Minibinder designs against a Flavobacteriaceae lipocalin-like domain-containing protein

Target sequence: MKKTNLLAILLIISTLLSSCSSDDSQENSICGEIIDQPAKGVFRGFNFTVTGGDFRSQFDEYFCRIHVFEVTGGSCTFPEFEPIQGSIIFSLSNLSPQTITLSDVLGEGESLNFNTIETIDNESVTIVELATCGKIEITEASETMITGRVVATGQKGSTINGNFTLDLCQN

Starting minibinder, 64 residues: MSRRARLEAGGIRVDLTDDEVVIYRNGEEIASAPLNGPTQEDVDYYAFQLKRRFKGAPVEVRIS

A model of the two together, with the target as the first chain:
Amino acid sequence: MKKTNLLAILLIISTLLSSCSSDDSQENSICGEIIDQPAKGVFRGFNFTVTGGDFRSQFDEYFCRIHVFEVTGGSCTFPEFEPIQGSIIFSLSNLSPQTITLSDVLGEGESLNFNTIETIDNESVTIVELATCGKIEITEASETMITGRVVATGQKGSTINGNFTLDLCQN
Amino acid sequence: MSRRARLEAGGIRVDLTDDEVVIYRNGEEIASAPLNGPTQEDVDYYAFQLKRRFKGAPVEVRIS
């Protein structure tokens, strides 16, 4: 029996993350233009306006979440597996101003997820919807705060467009 | 707490329990590490990683 430690998981996650970055900027035209507004859109058929966001360092990258539900105060940790809670998720390899092109095609662009929880057959199931187009523009980033804006449309019709701020997760 | 989650895509399965994460490839354990309970953040993280790796395949996620 072998107890593979955190280093082995990092290696496997790194293999899963074999990044292929494409400098193709066409997705902005296909998915529309970013509007100067607090980020808002449609999530599982419900309109939302961003309520906050967080990020944390994880496995040599920054795991970023944009909060889309109306509950009070954003927190680094969602309180529980709630059926109508959702999040919009992406990652950054560094904390610098940058533009990330989004795609749902392997080897093209980067990834952004629209994640929700639904009850199916009396079980909680996380539904993962990948963005098919769009971009993320990081305008300012530091060890404690990331400011940016985004436009994206998901495979199931979810959308987001506008500005966001992510705070460092301290959990 | 005895919450569990399972994520599957492309022949990879990730099992999250209250004290460990275990990763299988085609049914064979290939990695494990300590975990302090599965939270929604843990599920979101592994779902994102699997979806990034297997963009054309569905990611199945069950929470029990």

All structures and effects on binding here are computed estimates, and none was tested by experiment.

The first design replaced the binder's alanine 31 with glutamate, in strand 4, and arginine 53 with asparagine, in the helix. After these replacements, the binder was predicted to bind about as before. Neither version settled into a reliable position on the target, so there were no contacts to compare. The starting design remained the running best.

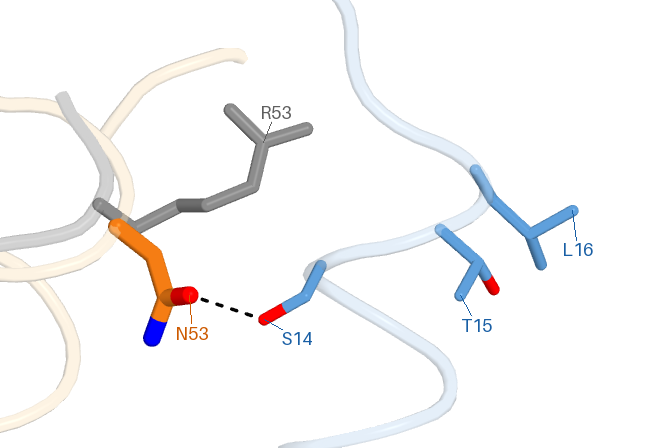
Arginine 53 to asparagine, with the old side chain in gray, the new one in orange and target Ser14, Thr15 and Leu16 in blue. In every panel, a dashed line is a polar contact in that particular model; the text goes by what most predictions agree on, which may be fewer bonds.

Introduced into the running best, arginine 52 to glutamate produced a predicted loss in binding. The replacement reversed a charge on the helix, but with the binder's placement uncertain both before and after, no particular contact could be blamed. Arg52 stayed.

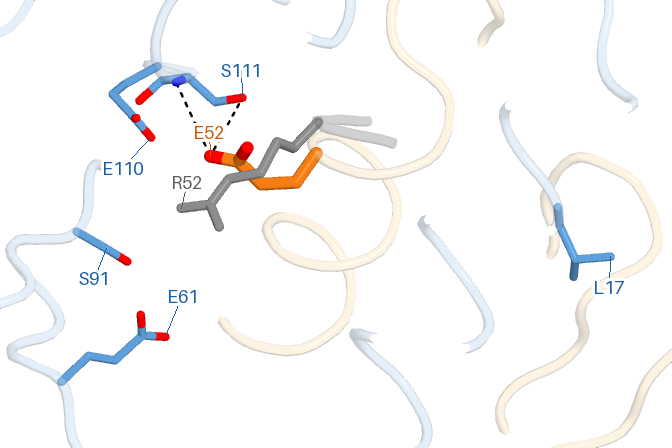
Arginine 52 to glutamate, with target Leu17, Glu61, Ser91, Glu110 and Ser111.

Alanine 33 to tyrosine and lysine 55 to aspartate, applied together, yielded a looser binder in the model. One added bulk to strand 4, and the other reversed a charge in the loop after the helix. The binding position was still unresolved and the two effects could not be separated. Neither was kept.

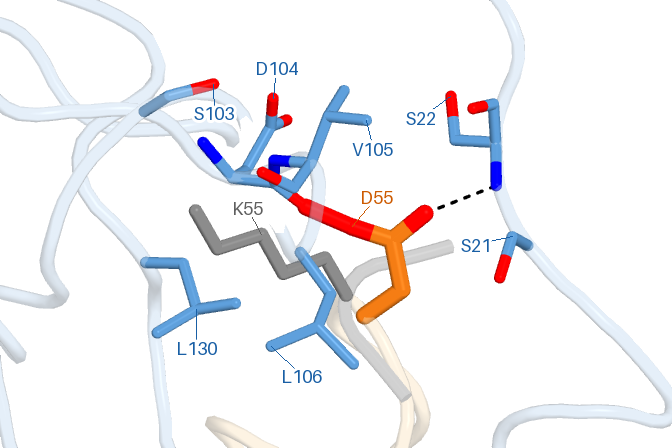
Lysine 55 to aspartate, with target Ser103, Asp104, Val105, Leu106 and Leu130.

After phenylalanine 48 to tyrosine in the helix and valine 61 to alanine in strand 5, the binder was predicted to bind far more tightly. A defined complex appeared. Tyr48 lay against target Phe63, Ile89, Phe90, Ser91 and Ser111, hydrogen bonding to the Ser91 side chain and the backbone of both serines. Tyrosine suits such a mixed site because it adds a polar hydroxyl to an aromatic ring. Ala61 formed a backbone hydrogen bond with target Thr126, as in strand pairing. This design alone could not divide the credit, and both replacements entered the running best.

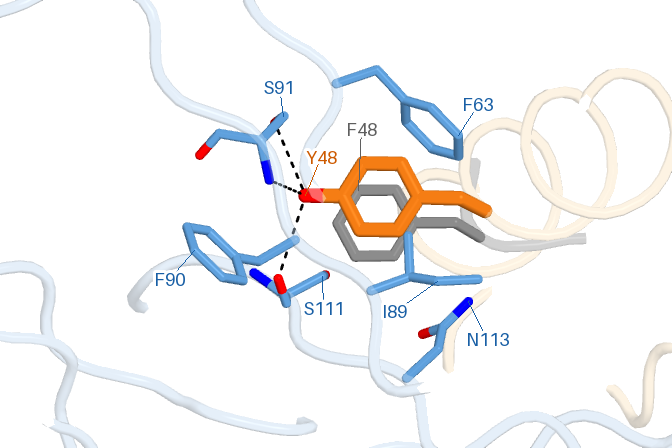
Phenylalanine 48 to tyrosine, with target Phe63, Ile89, Phe90, Ser91, Ser111 and Asn113.

Introduced into strand 4 of the running best, isoleucine 30 to valine and alanine 33 to serine produced no net change in predicted binding. Ile30 had grazed target Ile13, and Val30 grazed Ile9 instead. Ser33 rested against target Leu6, as alanine had. These contacts with the target's N-terminal helix seemed tolerant of small changes, and the pair was not adopted.

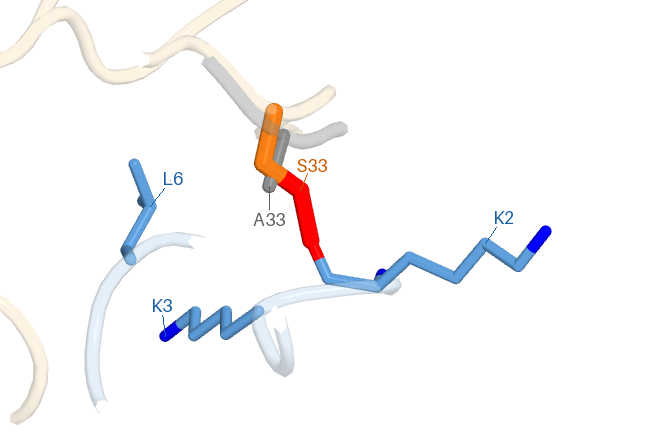
Alanine 33 to serine, with target Lys2, Lys3 and Leu6.

Isoleucine 30 to valine, applied alone, yielded a binder computed to be about equivalent to the running best. The shorter side chain exchanged a slight touch on target Ile13 for contact with Ile12, and binder Arg53 reached target Leu16. Trading one nonpolar neighbor for another apparently mattered little. The running best kept Ile30.

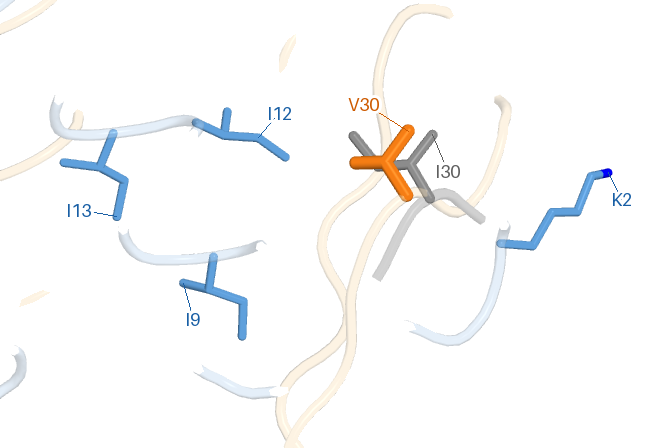
Isoleucine 30 to valine, with target Ile9, Ile12 and Ile13.

After tyrosine 45 to asparagine and tyrosine 48 to aspartate, both in the helix, the binder was expected to bind far more loosely. Tyr45 had covered target Gln58, Phe59 and Phe63, while Tyr48 had occupied the site around Ile89 and Ser91. With both rings gone, the model could no longer place the binder reliably. Short polar side chains probably could not cover this partly aromatic surface, though either replacement might have dominated. Both tyrosines stayed.

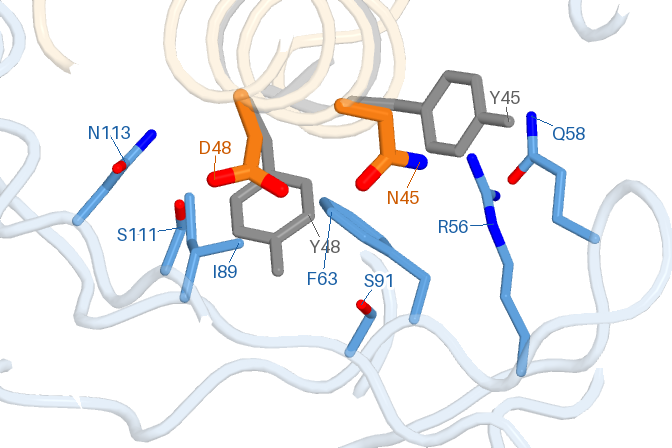
Tyrosine 45 to asparagine and tyrosine 48 to aspartate, overlaid on the earlier design's pose, with target Gln58, Phe63, Ile89, Ser91 and Ser111.

Introduced into the running best, isoleucine 30 to valine and alanine 61 to valine produced a large predicted loss in binding. The defined complex disappeared, including the backbone bond from Ala61 to target Thr126. Since Val30 alone had been neutral, the loss pointed to Val61, and it showed that Tyr48 was not sufficient by itself. Valine can make the same backbone bond as alanine, so its branched bulk may have hindered the strand's approach or altered the binder's own packing. The pair was dropped.

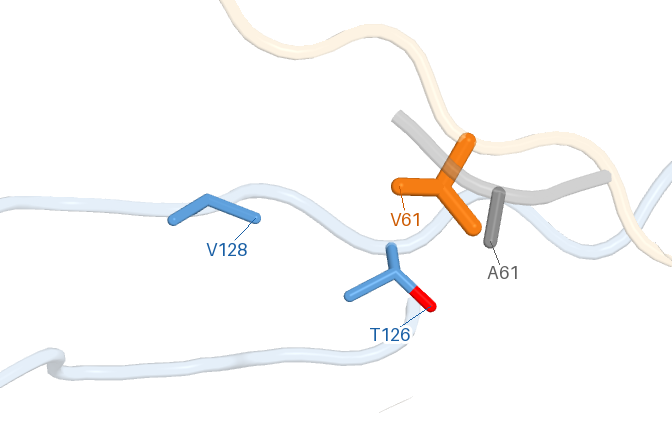
Alanine 61 to valine, with target Thr126 and Val128.

Tyrosine 48 to histidine and lysine 51 to arginine, applied to the helix, yielded a much looser predicted binder. Tyr48 had supplied both ring contacts and hydrogen bonds, and Lys51 had lain along target Val128 and Leu130. The new design had no dependable binding position. Histidine may have been too short to reach the target's serines, or arginine's broad charged tip may have fitted poorly beside nonpolar residues. The two were not separated, and neither was kept.

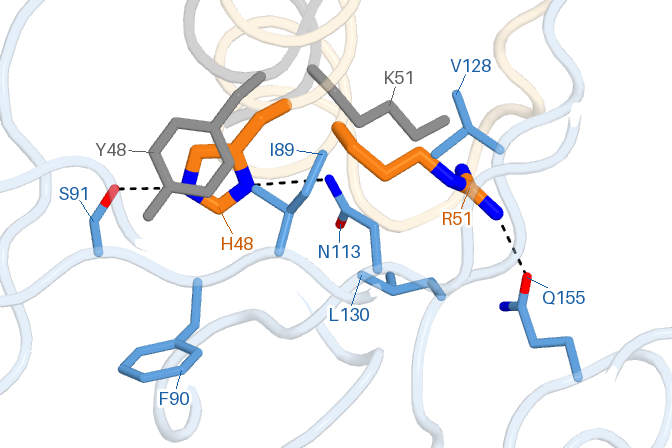
Tyrosine 48 to histidine and lysine 51 to arginine, with target Ile89, Phe90, Ser91, Val128 and Leu130.

After glutamate 41 to leucine, near the start of the helix, the binder was predicted to bind much as before. Glu41 had formed salt bridges with target Arg56 and Arg65, but also sat close to the like-charged target Asp54. Leucine stayed against both arginines and reached target Cys76. Elsewhere, binder Asp44 met target Phe63, and binder Arg3 lost its salt bridge to target Glu80. Added packing and relief from repulsion may have balanced the lost attractions. The running best was unchanged.

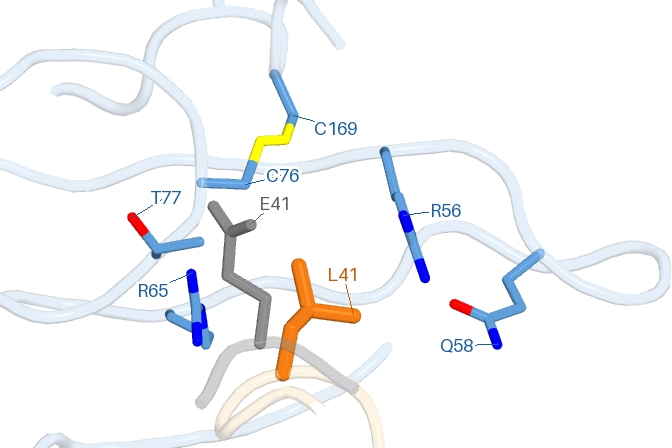
Glutamate 41 to leucine, with target Arg56, Gln58, Arg65 and Cys76.

Introduced into the binder's N-terminal loop, arginine 3 to methionine produced a large loss in computed binding. Arg3 had paired with target Glu80, whereas uncharged methionine found no lasting partner. Binder Lys55 gained contact with target Leu106, but the links from binder Val43, Asp44 and Val59 to target Thr126, Asn115 and Val128, respectively, were lost. The salt bridge had also vanished in the Leu41 design without a net penalty, so its loss alone did not explain the result. Arg3 stayed.

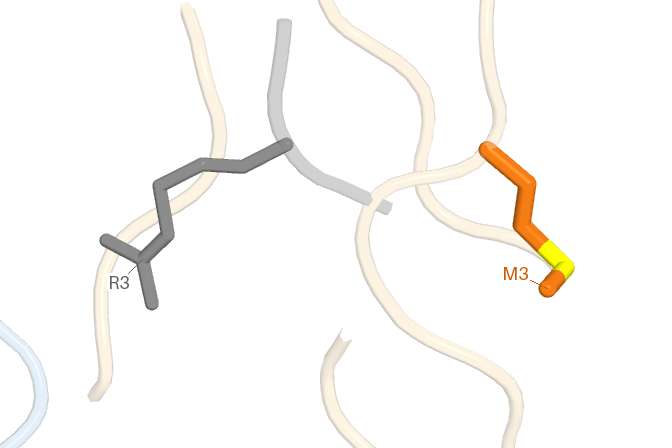
Arginine 3 to methionine, with the old binder overlaid on the new pose and no target residue near enough to draw.

Isoleucine 30 to valine and glutamate 41 to threonine, applied together, yielded a tighter predicted binder. Val30 made no consistent contact with the target and had been neutral alone, which made Thr41 the likelier cause. Threonine gave up glutamate's salt bridges but lay against target Arg65 and hydrogen bonded to it. Like leucine, it removed the negative charge near target Asp54, and keeping a polar bond as well may have made the difference. Both replacements were carried forward.

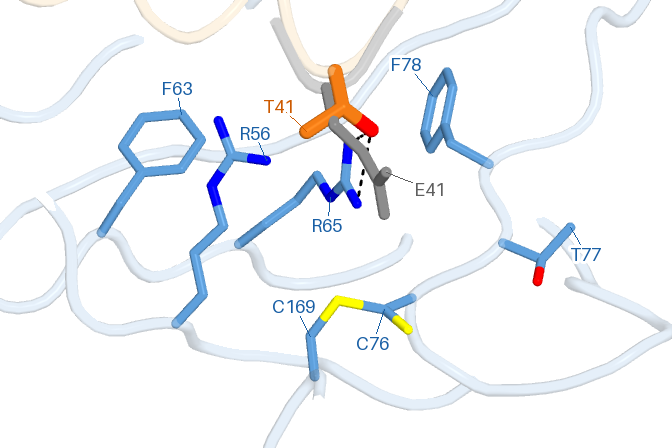
Glutamate 41 to threonine, with target Arg56, Phe63, Arg65 and Cys76.

After lysine 51 to threonine in the helix, the binder was expected to bind about as before. Threonine lost lysine's contact with target Val128, kept Leu130 and hydrogen bonded to Asn113. Binder Lys55 shifted from target Val105 and Leu130 toward Leu106 and Gly109. Farther off, binder Pro34 met target Thr4, and binder Val43 left target Thr126. The exchanges appeared to cancel, suggesting that position 51 did not need a charge. Lys51 remained in the running best.

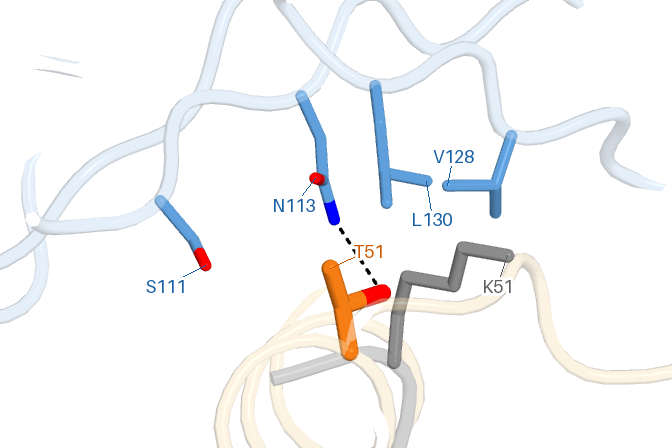
Lysine 51 to threonine, with target Ser111, Asn113, Val128 and Leu130.

Introduced into the running best, arginine 25 to asparagine in strand 3 and isoleucine 63 to valine in strand 5 produced no net change in modeled binding. Position 25 stayed out of the interface. Val63 preserved both the backbone hydrogen bond and the packing with target Ser124, as might be expected of a similar branched residue. The contacts of binder Val43 with target Thr126 and binder Asp44 with target Asn115 lapsed at no evident cost. Neither replacement was adopted.

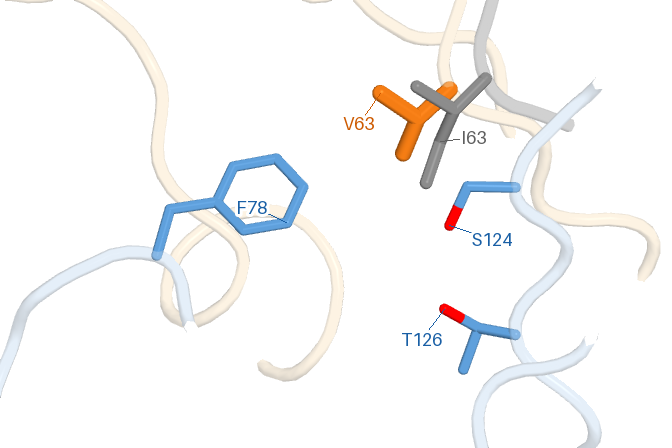
Isoleucine 63 to valine, with target Phe78, Ser124 and Thr126.

Aspartate 44 to serine, applied to the helix, yielded a far looser binder in the prediction. Asp44 had rested against target Ile89 and hydrogen bonded to Asn115, and with serine the binder had no well-defined position. The Asn115 bond had just proved dispensable, so aspartate's greater reach, or its negative charge near target Arg65, was the more plausible requirement. Asp44 stayed.

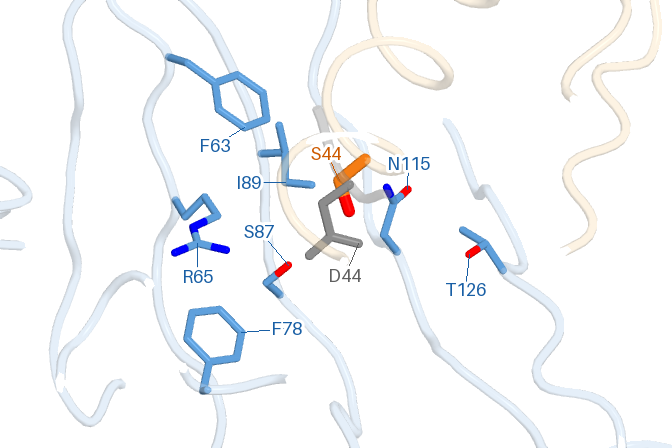
Aspartate 44 to serine, with target Phe63, Arg65, Ile89 and Asn115.

After isoleucine 63 to methionine in strand 5, the binder was predicted to bind more tightly. Methionine kept the backbone bond to target Ser124 but lost the side-chain contact, so the gain was not explained locally. Elsewhere, binder Asp44, Lys51 and Ser64 gained contacts with target Phe63, Asn113 and Glu123, respectively, while the binder's Val43 and Asp44 again lost target Thr126 and Asn115. A flexible, unbranched side chain may have let the binder settle differently. This design became the running best.

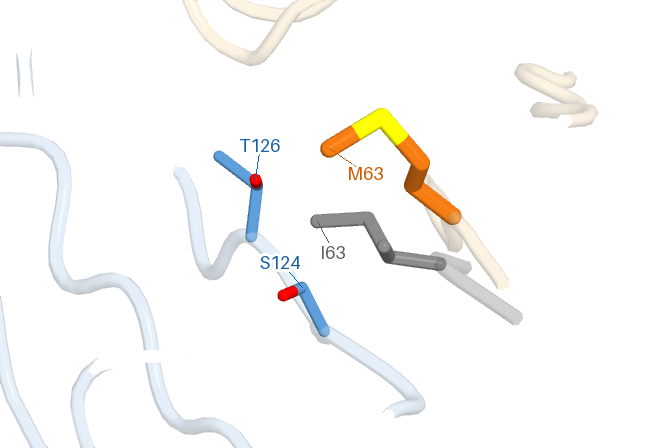
Isoleucine 63 to methionine, with target Ser124 and Thr126.

Introduced into the running best, isoleucine 23 to histidine in strand 3 and glutamine 40 to lysine in the helix produced a large predicted loss in binding. Histidine gave up isoleucine's nonpolar contact with target Ile13. Lysine kept target Ile117 and reached Gln85, but lost glutamine's hydrogen bond to Thr126. The binder shifted, its Asp44 leaving target Phe63 and bonding to Ser87, and its Tyr48 meeting target Asn113. Either replacement could have displaced it, and neither was kept.

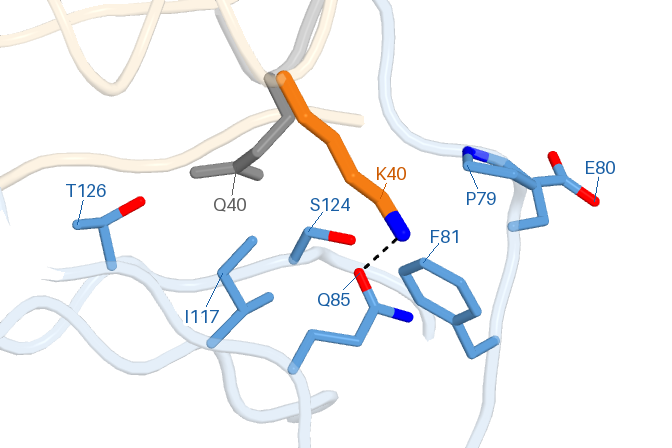
Glutamine 40 to lysine, with target Gln85, Ile117, Ser124 and Thr126.

Aspartate 44 to tyrosine and tyrosine 48 to leucine, applied to the helix, yielded a much looser modeled binder. In the running best, Asp44 had lain against target Phe63 and Ile89 and formed a salt bridge with Arg65. Tyrosine there removed the charge and added bulk, while leucine at 48 could offer no side-chain hydrogen bonds to target Ser91 or Ser111. No reliable complex remained, and the damage could not be assigned to one replacement. Both were discarded.

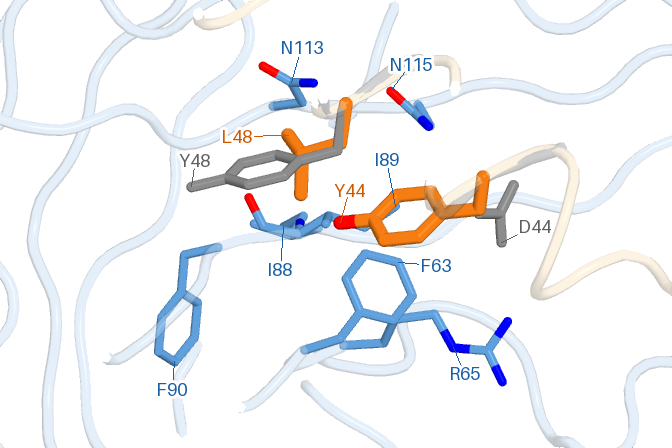
Aspartate 44 to tyrosine and tyrosine 48 to leucine, overlaid on the earlier design's pose, with target Phe63, Arg65, Ile89, Phe90 and Asn115.

The best design overall carried Val30, Thr41, Tyr48, Ala61 and Met63. It had a confidently modeled interface and was predicted to bind far better than the start.

Final sequence: MSRRARLEAGGIRVDLTDDEVVIYRNGEEVASAPLNGPTQTDVDYYAYQLKRRFKGAPVEARMS

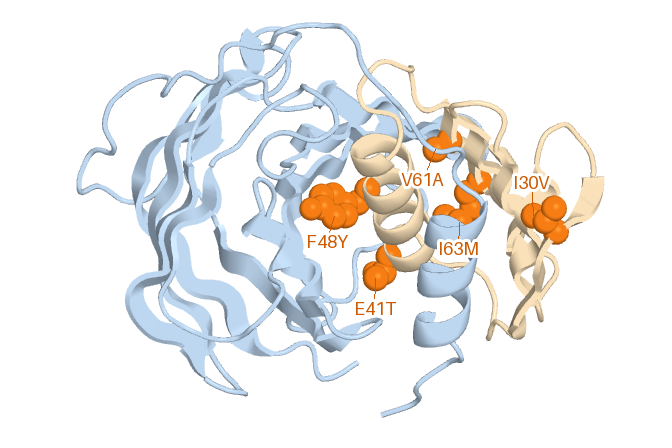
The whole final complex, with the target in pale blue, the binder in pale orange and side chains that differ from the start as orange spheres.

For this target, the predictions favored a helix lying across the sheet around target Phe63 and Ile89. On the binder, they favored tyrosine at 48, offering a ring and hydrogen bonds to target Ser91 and Ser111, with Tyr45 covering target Phe59 and Phe63. Every design that removed Tyr48 fared far worse, though each carried a second replacement. Beside target Arg65, they favored aspartate at 44 and a small, neutral hydrogen-bonding residue, threonine, at 41.

They also favored pairing strand 5 with the backbone of target Ser124 and Thr126, using a small alanine at 61 and a flexible methionine at 63. Around the edges, the favored binder kept Arg3 by target Glu80, Arg52 by target Glu61 and Lys55 by the target loop around Val105. It also kept Ile23 against target Ile13 and Gln40 bonded to target Thr126, although the replacements at 23, 40 and 55 were never tested singly. Positions 25, 30, 33 and 51 tolerated some modest changes. The predictions argued against valine at 61, serine at 44, methionine at 3, glutamate at 52 and stripping the tyrosines from the helix.